Side-chain swaps in a minibinder against a CinA family protein

The target, a CinA family protein from Mycobacteriales: MCSPVQLAEAIAELAGKTGRTVAVAESLTGGKIASYLAAAPSAGTWFRGAVVAYARDVKTSVLDVPDCPVVSETCARHMASNVGKLLGADMALGVTGEGGPEPQEDVPPGTVWFASSTPWGIFAELHDYDGDPGEIVDCAVVQGLRILIDKLKEDRDAQDDEERQG

The starting binder, 70 residues long: SAGRIEIRMPPEREDELEEILEQLLDATVERNADGSYSAVTPDGRRFEVNAFPGHFGSNPYLLVTIEQVN

Predicted starting complex, target first:
């Protein structure tokens, strides 16, 4: 199991190889994903920054997220797409979820939506985590970093294929 | 307080901050004498924006806080 530090180092290496830049929009994770990315090697060259949005009215008015449940696929997709546009990043991650201990909008604690915006599309996935709020946030941080790695690897592989074909 | 936004960005991008804030808030942004920013939307909402230098690990970063004041 890779630590968040190791995952962020992998992202830095992949960003360097692909030439891609990265941004993040966070809610429940409170800027922790951004902190790991910002501390990674050469972050100033590939990490464009992050927006941390703590409340619904902030998300709707600031990230141009429609009036929809905060913990939802729609919210995550808009967070990713809009932070990518705002900060000028090729790859963007949006993370929104319920850390607890109390449910919000009838969503159980541990429900987390992720979205990634890439040059080839916007993708979303739902994860349900067990544990206290800190454990849920820790799981969400790791998964967000893994999603960025997976998308950067897809891009690297596609770039390698283009270079070899011809 | 409730309704707070933070931006975390490389400090070398600080010269882009006014444009980022204008796009993010759909607002007219002015830099104040003390180095903070004021933003006003067409519908009259007002925001106060502060930027703080900091570090994540060994890398310098800029923390930008945005709060609605009316």
């Amino acid at each position: 199991m890779c630590s968040p530090v190791q995952l962020a180092e992998a992202i830095a290496e992949l960003a360097g190889k692909t030439g891609r830049t990265v941004a993040v929009a966070e809610s429940l994770t409170g800027g922790k994903i951004a902190s790991y990315l910002a501390a990674a090697p050469s972050a100033g060259t590939w990490f464009r920054g992050a927006v941390v949005a703590y409340a619904r009215d902030v998300k709707t008015s600031v990230l141009d997220v429609p009036d929809c449940p905060v913990v939802s696929e729609t919210c995550a997709r808009h967070m990713a797409s809009n932070v990518g546009k705002l900060l000028g990043a090729d790859m963007a991650l949006g993370v929104t979820g319920e850390g607890g201990p109390e449910p919000q909008e009838d969503v159980p604690p541990g429900t987390v939506w992720f979205a990634s915006s890439t040059p080839w599309g916007i993708f979303a996935e739902l994860h349900d985590y067990d544990g206290d709020p800190g454990e849920i946030v820790d799981c969400a941080v790791v998964q967000g970093l893994r999603i960025l790695i997976d998308k950067l690897k897809e891009d690297r592989d596609a770039q390698d294929d283009e270079e070899r074909q011809g | 307080s409730a309704g707070r936004i933070e931006i975390r960005m490389p400090p070398e991008r600080e010269d882009e901050l006014e444009e980022i804030l204008e796009q993010l808030l759909d607002a007219t942004v002015e830099r104040n004498a003390d180095g903070s920013y004021s933003a006003v939307t067409p519908d009259g909402r007002r925001f106060e924006v502060n930027a703080f230098p900091g570090h994540f690990g060994s890398n310098p970063y800029l923390l930008v806080t945005i709060e609605q004041v009316n």

The site centers on the target strand from Ala50 to Ala53, with which the binder's first strand pairs through backbone hydrogen bonds. On one side, the binder's first helix covers a hydrophobic patch formed by target Val62, Leu86 and Leu87. On the other, its fourth and fifth strands meet the target helix carrying Ser35, Ala38 and Ala39. Target loops contribute Arg48 and Tyr54. All structures and binding outcomes here come from computation, not experiment. Each step swaps one or more binder residues in the best design so far.

Step 1. Arg45Val replaces a fourth-strand arginine that only grazes target Ser61. Predicted affinity is essentially unchanged, and the starting design stays. The valine makes no lasting contact, although binder Arg8 picks up a hydrogen bond to target Ser35. Position 45 seems too peripheral for the lost length and charge to matter.

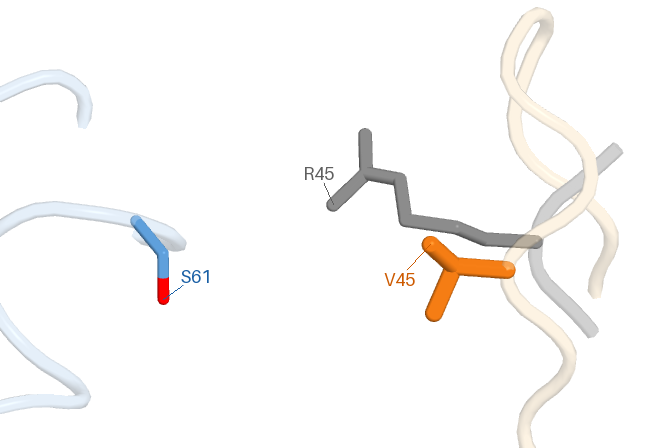
Arg45Val near target Ser61, with the old side chain gray, the new one orange and target residues blue. These views use one predicted model apiece and draw its polar contacts as dashes; only those that persist from model to model count as bonds in the text.

Step 2. Asn59Tyr changes a fifth-strand residue that hydrogen bonds to the backbone of target Ala38 and Ala40. The variant ranks far worse and cannot be placed reliably on the target. A compact amide suits exposed backbone at the end of a helix, and tyrosine is probably too long and bulky to reproduce that geometry.

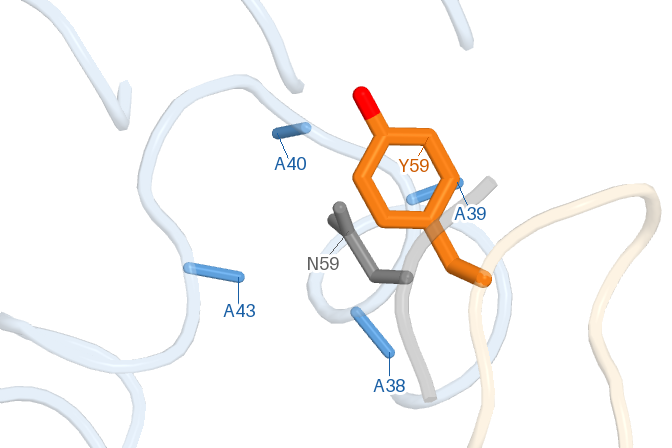
Asn59Tyr with target Ala38, Ala39, Ala40 and Ala43.

Step 3. Glu16Arg reverses the charge of a first-helix residue that forms a salt bridge with target Arg48. Predicted affinity decreases sharply, and no dependable binding mode emerges. The likely cause is that an attraction has become a repulsion between arginines.

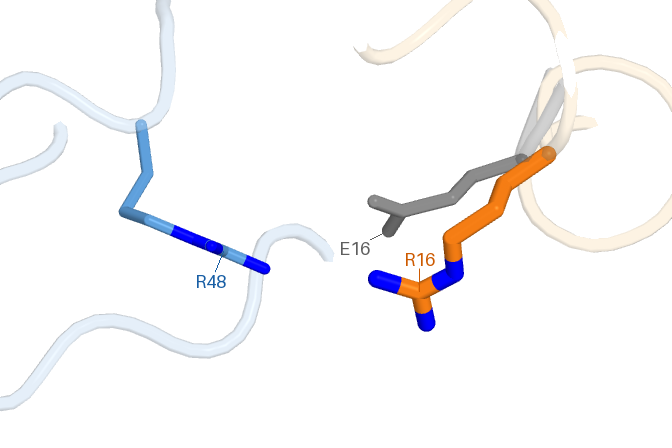
Glu16Arg overlaid on the earlier pose, with target Arg48.

Step 4. Glu6Lys falls in the first strand, where the glutamate pairs its backbone with target Val52 and both leans against and hydrogen bonds to target Tyr54. The swap is strongly disfavored by the calculation, which finds no convincing complex. Lysine can make the same backbone bonds, so the trouble presumably lies in its side chain, which is longer, positive and unable to accept a hydrogen bond.

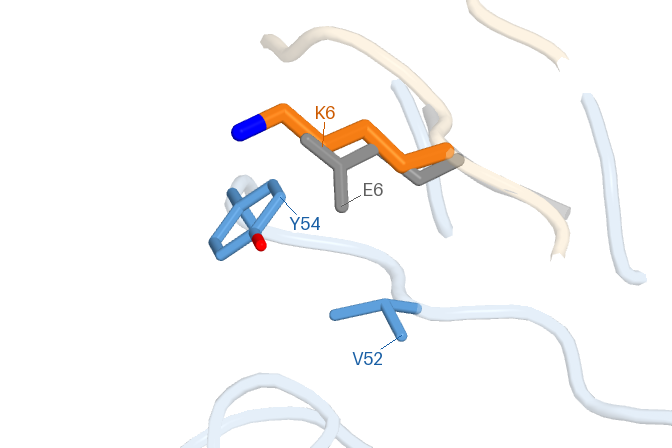
Glu6Lys overlaid on the earlier pose, with target Val52 and Tyr54.

Step 5. Tyr61Phe removes the hydroxyl from a fifth-strand ring that has no persistent contact with the target. Predicted affinity increases greatly, making this the best design so far. The ring now settles against target Ala38, Ala43 and Phe47, a nonpolar patch where a hydroxyl would probably be costly to bury. Binder Arg8 gains a hydrogen bond to target Ser35, while binder Glu16 loses its salt bridge to target Arg48, so that bridge appears dispensable.

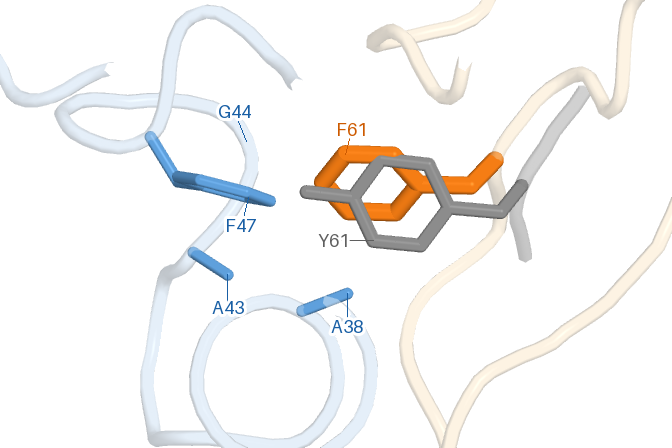
Tyr61Phe with target Ala38, Ala43, Gly44 and Phe47.

Step 6. Glu6Gln/Phe56Trp neutralizes the glutamate, whose steady contact is now just the backbone pairing with target Val52, and enlarges a fourth-strand ring lying across target Ser35, Ala38 and Ala39. The pair ranks far worse. Glutamine keeps the pairing, but tryptophan trades target Ala39 for Ala34, and binder Arg8 loses its bond to target Ser35. The larger ring may crowd this helix face, though either swap could be responsible.

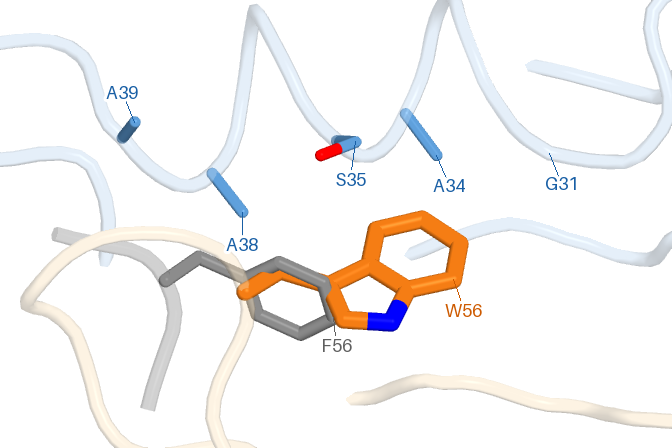
Phe56Trp with target Gly31, Ala34, Ser35, Ala38 and Ala39.

Step 7. Phe56Arg puts a flexible, charged side chain in place of the same ring over target Ser35, Ala38 and Ala39. There is a large decrease in predicted affinity, and the binder's placement becomes uncertain. This alanine-rich surface probably prefers a flat hydrophobe, and the new charge may also sit uncomfortably near binder Arg8, which reaches the same serine.

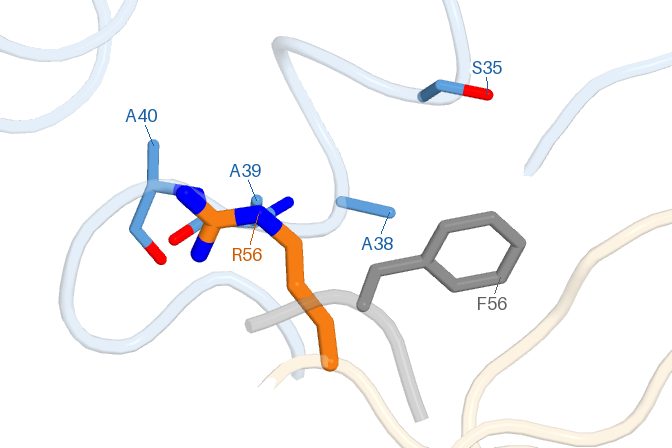
Phe56Arg overlaid on the earlier pose, with target Ser35, Ala38, Ala39 and Ala40.

Step 8. Pro10His alters the loop after the first strand, where proline rests against target Gly44 and Arg48. The calculation strongly disfavors it. Histidine keeps the glycine contact but not the arginine one; binder Ile20 also leaves target Leu87, and binder Phe61 leaves target Ala43. Losses on both flanks suggest that the compact, rigid proline helps seat the whole binder.

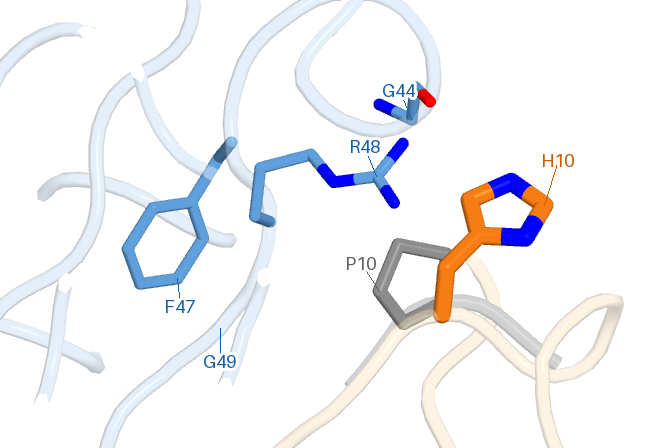
Pro10His with target Gly44, Phe47, Arg48 and Gly49.

Step 9. Leu24Asp/Phe61Met changes a first-helix leucine touching target Val62, Leu63 and Leu86, together with the ring against target Ala38, Ala43 and Phe47. This variant ranks far worse, with no trustworthy pose to inspect. Burying a carboxylate among aliphatic side chains should be expensive, and methionine may fill the other patch less well than a ring, but the effects cannot be separated.

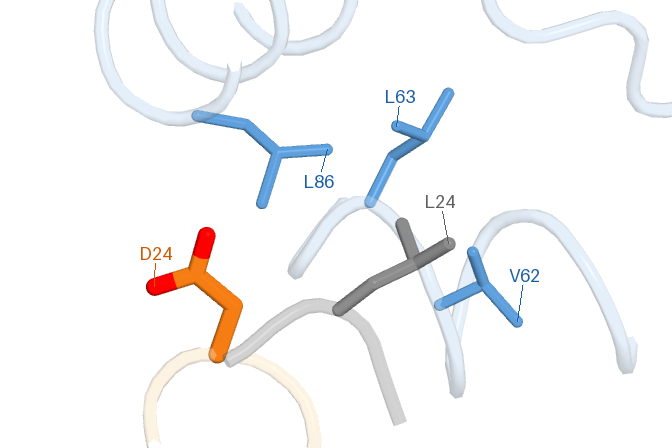
Leu24Asp overlaid on the earlier pose, with target Val62, Leu63 and Leu86.

Step 10. Phe56Leu exchanges the ring spanning target Ser35, Ala38 and Ala39 for a smaller aliphatic group. Predicted affinity decreases steeply. Leucine reaches only the serine, and binder Phe61 loses touch with target Ala43. Hydrophobicity alone is apparently not enough here; covering the alanines seems to take more reach and breadth than leucine has.

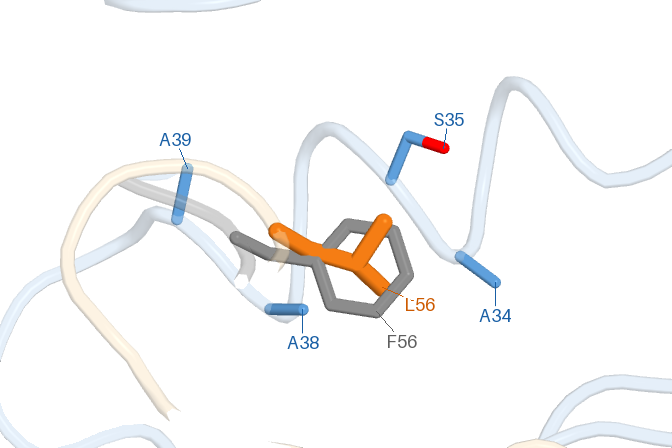
Phe56Leu with target Ala34, Ser35, Ala38 and Ala39.

Step 11. Glu6Gly/Leu24Phe removes the side chain from the residue paired with target Val52 and enlarges the one against target Val62, Leu63 and Leu86. The combination is heavily disfavored by the calculation and yields no well-defined complex. Glycine could loosen the pairing strand, phenylalanine could overfill the space beneath the binder's helix, or both.

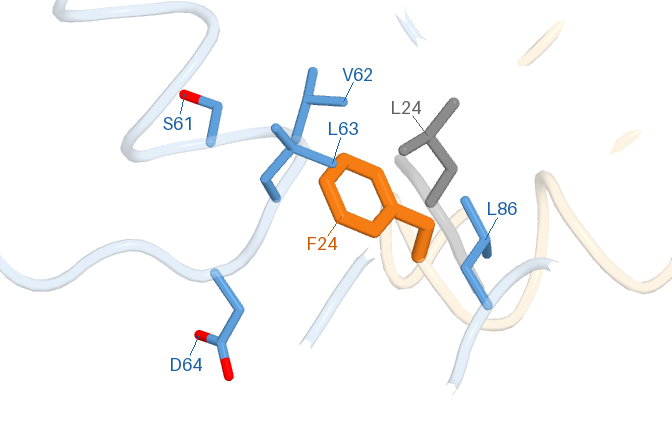
Leu24Phe overlaid on the earlier pose, with target Ser61, Val62, Leu63, Asp64 and Leu86.

Step 12. Arg8Glu acts on a first-strand residue that pairs with the backbone of target Ala50, lies over target Gly31, and hydrogen bonds to that glycine's backbone and to target Ser35. It ranks far worse, and the binder finds no clear seat. Glutamate is shorter and cannot donate those side-chain hydrogen bonds, so its charge is probably left poorly satisfied.

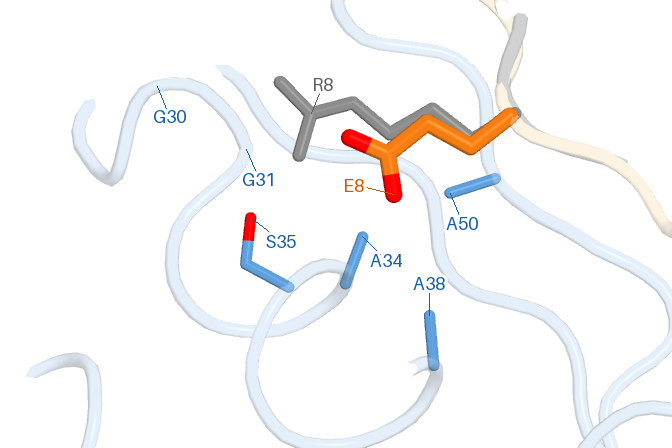
Arg8Glu overlaid on the earlier pose, with target Gly30, Gly31, Ala34, Ser35, Ala38 and Ala50.

Step 13. Ile7Lys replaces a first-strand isoleucine that just brushes target Ala50 and Val51. Predicted affinity decreases greatly, leaving no reliable model of the complex. Such light contacts do not explain the result. Possibly the β-branched hydrophobe steadies the strand, or occupies a spot too sheltered for a charge.

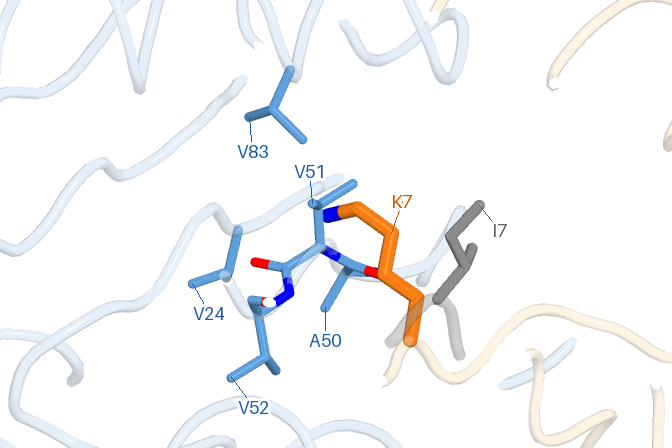
Ile7Lys overlaid on the earlier pose, with target Val24, Ala50, Val51, Val52 and Val83.

Step 14. Arg8Tyr puts an aromatic ring in place of the arginine that hydrogen bonds to target Gly31 and Ser35 and pairs with target Ala50. The swap is favored by the calculation and joins Phe61 in the best design so far. Tyrosine keeps the backbone pairing and lies against target Gly31, Ala34, Ala50 and Val52. These small, nonpolar residues offer a floor for a ring, and covering it plausibly outweighs the lost hydrogen bonds.

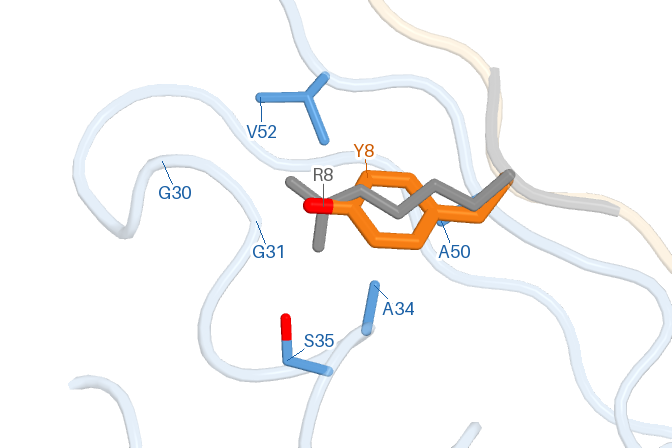
Arg8Tyr with target Gly30, Gly31, Ala34, Ser35, Ala50 and Val52.

Step 15. Phe56Arg again replaces the ring on target Ser35, Ala38 and Ala39, now with tyrosine at binder position 8. It ranks worse, though by less than in step 7. The arginine lies along the same residues and hydrogen bonds to the serine, while binder Tyr8 loses its packing against target Ala50. The absence of Arg8 may make a positive charge easier to accommodate, but phenylalanine remains preferred.

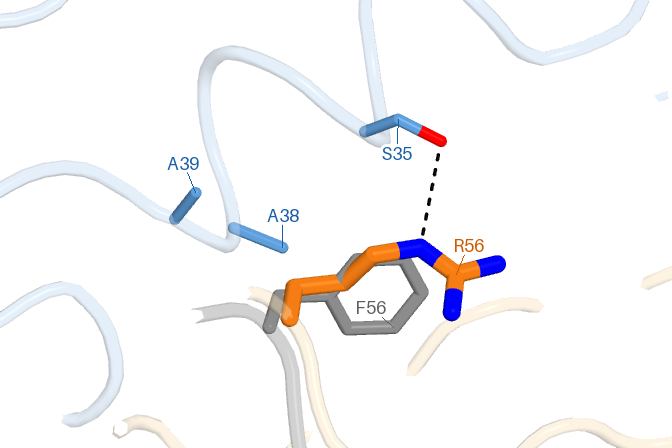
Phe56Arg with target Ser35, Ala38 and Ala39.

Step 16. Gly3Lys/Glu6Trp enlarges two first-strand residues, a glycine that skims target Asp57 and the glutamate paired with target Val52. Predicted affinity decreases by a wide margin. Lysine still hardly reaches the aspartate. Tryptophan keeps the pairing and adds side-chain contact with the valine, but binder Tyr8 no longer presses against target Ala50. The two rings may compete for room, although the lysine's share of the loss is unknown.

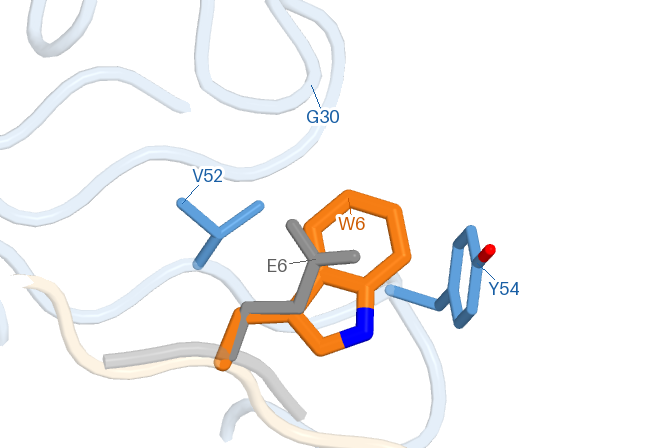
Glu6Trp with target Gly30, Val52 and Tyr54.

Step 17. Arg13Leu changes a loop arginine that hydrogen bonds to the backbone of target Arg48 and Leu87 and lies against Arg48 despite their like charges. The calculation strongly disfavors the swap. Leucine makes no stable contact, and the binder shifts: its Ile7 meets target Val51 and Leu86, its Glu12 forms a salt bridge with target Arg48, and its Tyr8 loses packing against target Ala34, Ala50 and Val52. The bonds from binder Arg13 probably anchor the pose and more than pay for the repulsion.

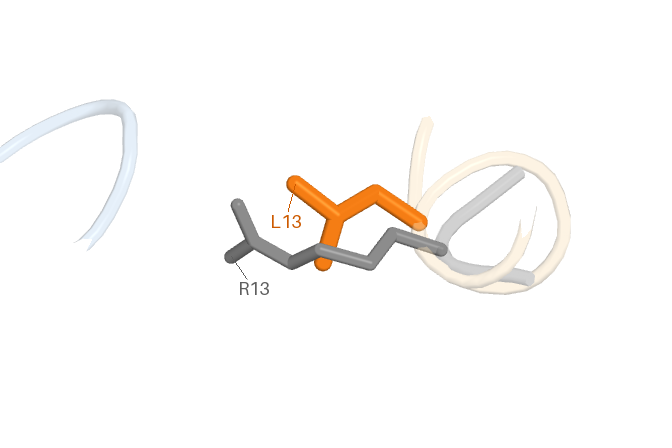
Arg13Leu, with the old binder overlaid on the new pose and no target residue near enough to draw.

Step 18. Arg13Pro substitutes a small, rigid ring for that same arginine, bonded to the backbone of target Arg48 and Leu87. The variant ranks far worse, and its position on the target is unresolved. Like leucine, proline has no side-chain donor, which fits an anchoring role for the arginine; it may also distort the loop.

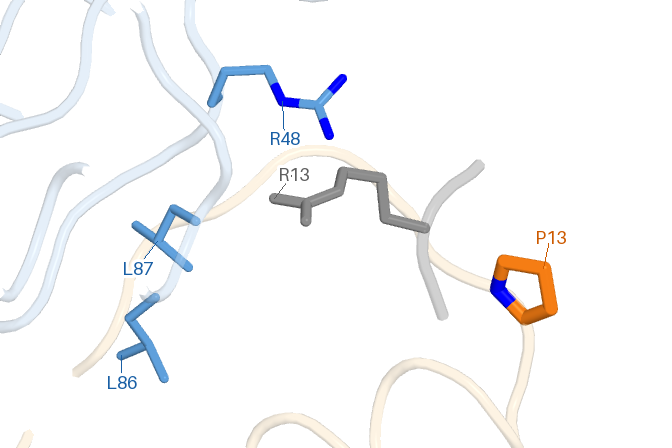
Arg13Pro overlaid on the earlier pose, with target Arg48, Leu86 and Leu87.

Step 19. Arg4Ile/Met9Leu changes two first-strand residues with only glancing contacts, the arginine near target Val52, Ala53, Tyr54 and Asp57, and the methionine near target Arg48 and Gly49. Predicted affinity increases, and both swaps are kept. Binder Ile4 rests against target Tyr54 and pairs with its backbone, and binder Glu6 regains its hydrogen bond to that tyrosine. Binder Leu9 only grazes target Arg48 and Leu87. A strand-favoring isoleucine may help extend the pairing, but neither swap is tested alone.

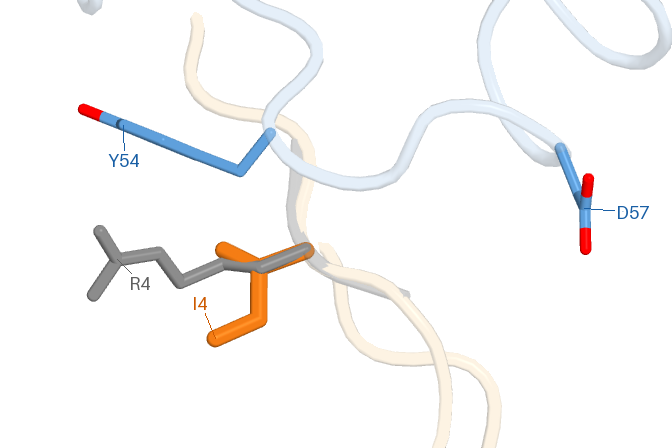
Arg4Ile with target Tyr54 and Asp57.

The best design overall carries Arg4Ile/Arg8Tyr/Met9Leu/Tyr61Phe. It ranks far better than the start, and its interface is predicted with confidence.

Its sequence: SAGIIEIYLPPEREDELEEILEQLLDATVERNADGSYSAVTPDGRRFEVNAFPGHFGSNPFLLVTIEQVN

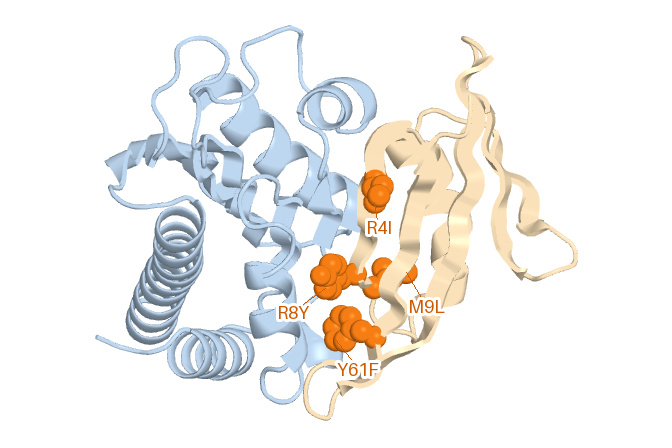
The final complex, with the target pale blue, the binder pale orange and side chains that differ from the start as orange spheres.

Against this target, the predictions favor a paired strand with close-fitting hydrophobic contacts on either side. Binder positions 4, 6 and 8 pair with the backbone of target Tyr54, Val52 and Ala50. The preferred side chains are isoleucine at 4 (introduced together with leucine at 9), glutamate at 6, isoleucine at 7, and tyrosine at 8 to cover the small residues around target Gly31.

On the target's alanine-rich flank, the predictions favor phenylalanine at binder positions 56 and 61, with a compact asparagine at 59 to bond to exposed backbone. On the other flank, binder Ile5, Ile20 and Leu24 supply aliphatic contact with target Val58, Val62, Leu86 and Leu87, although none is varied on its own. In the binder's loop, Pro10 appears to set the shape and Arg13 to fasten it to the target backbone.

The calculations argue against charge reversal at binder positions 6, 8 and 16, lysine at 7, histidine at 10, leucine or proline at 13, leucine or arginine at 56, and tyrosine at 59 or 61. Broadly, they reward rings that fit the target's nonpolar surfaces, provided the polar anchors at 13 and 59 stay in place.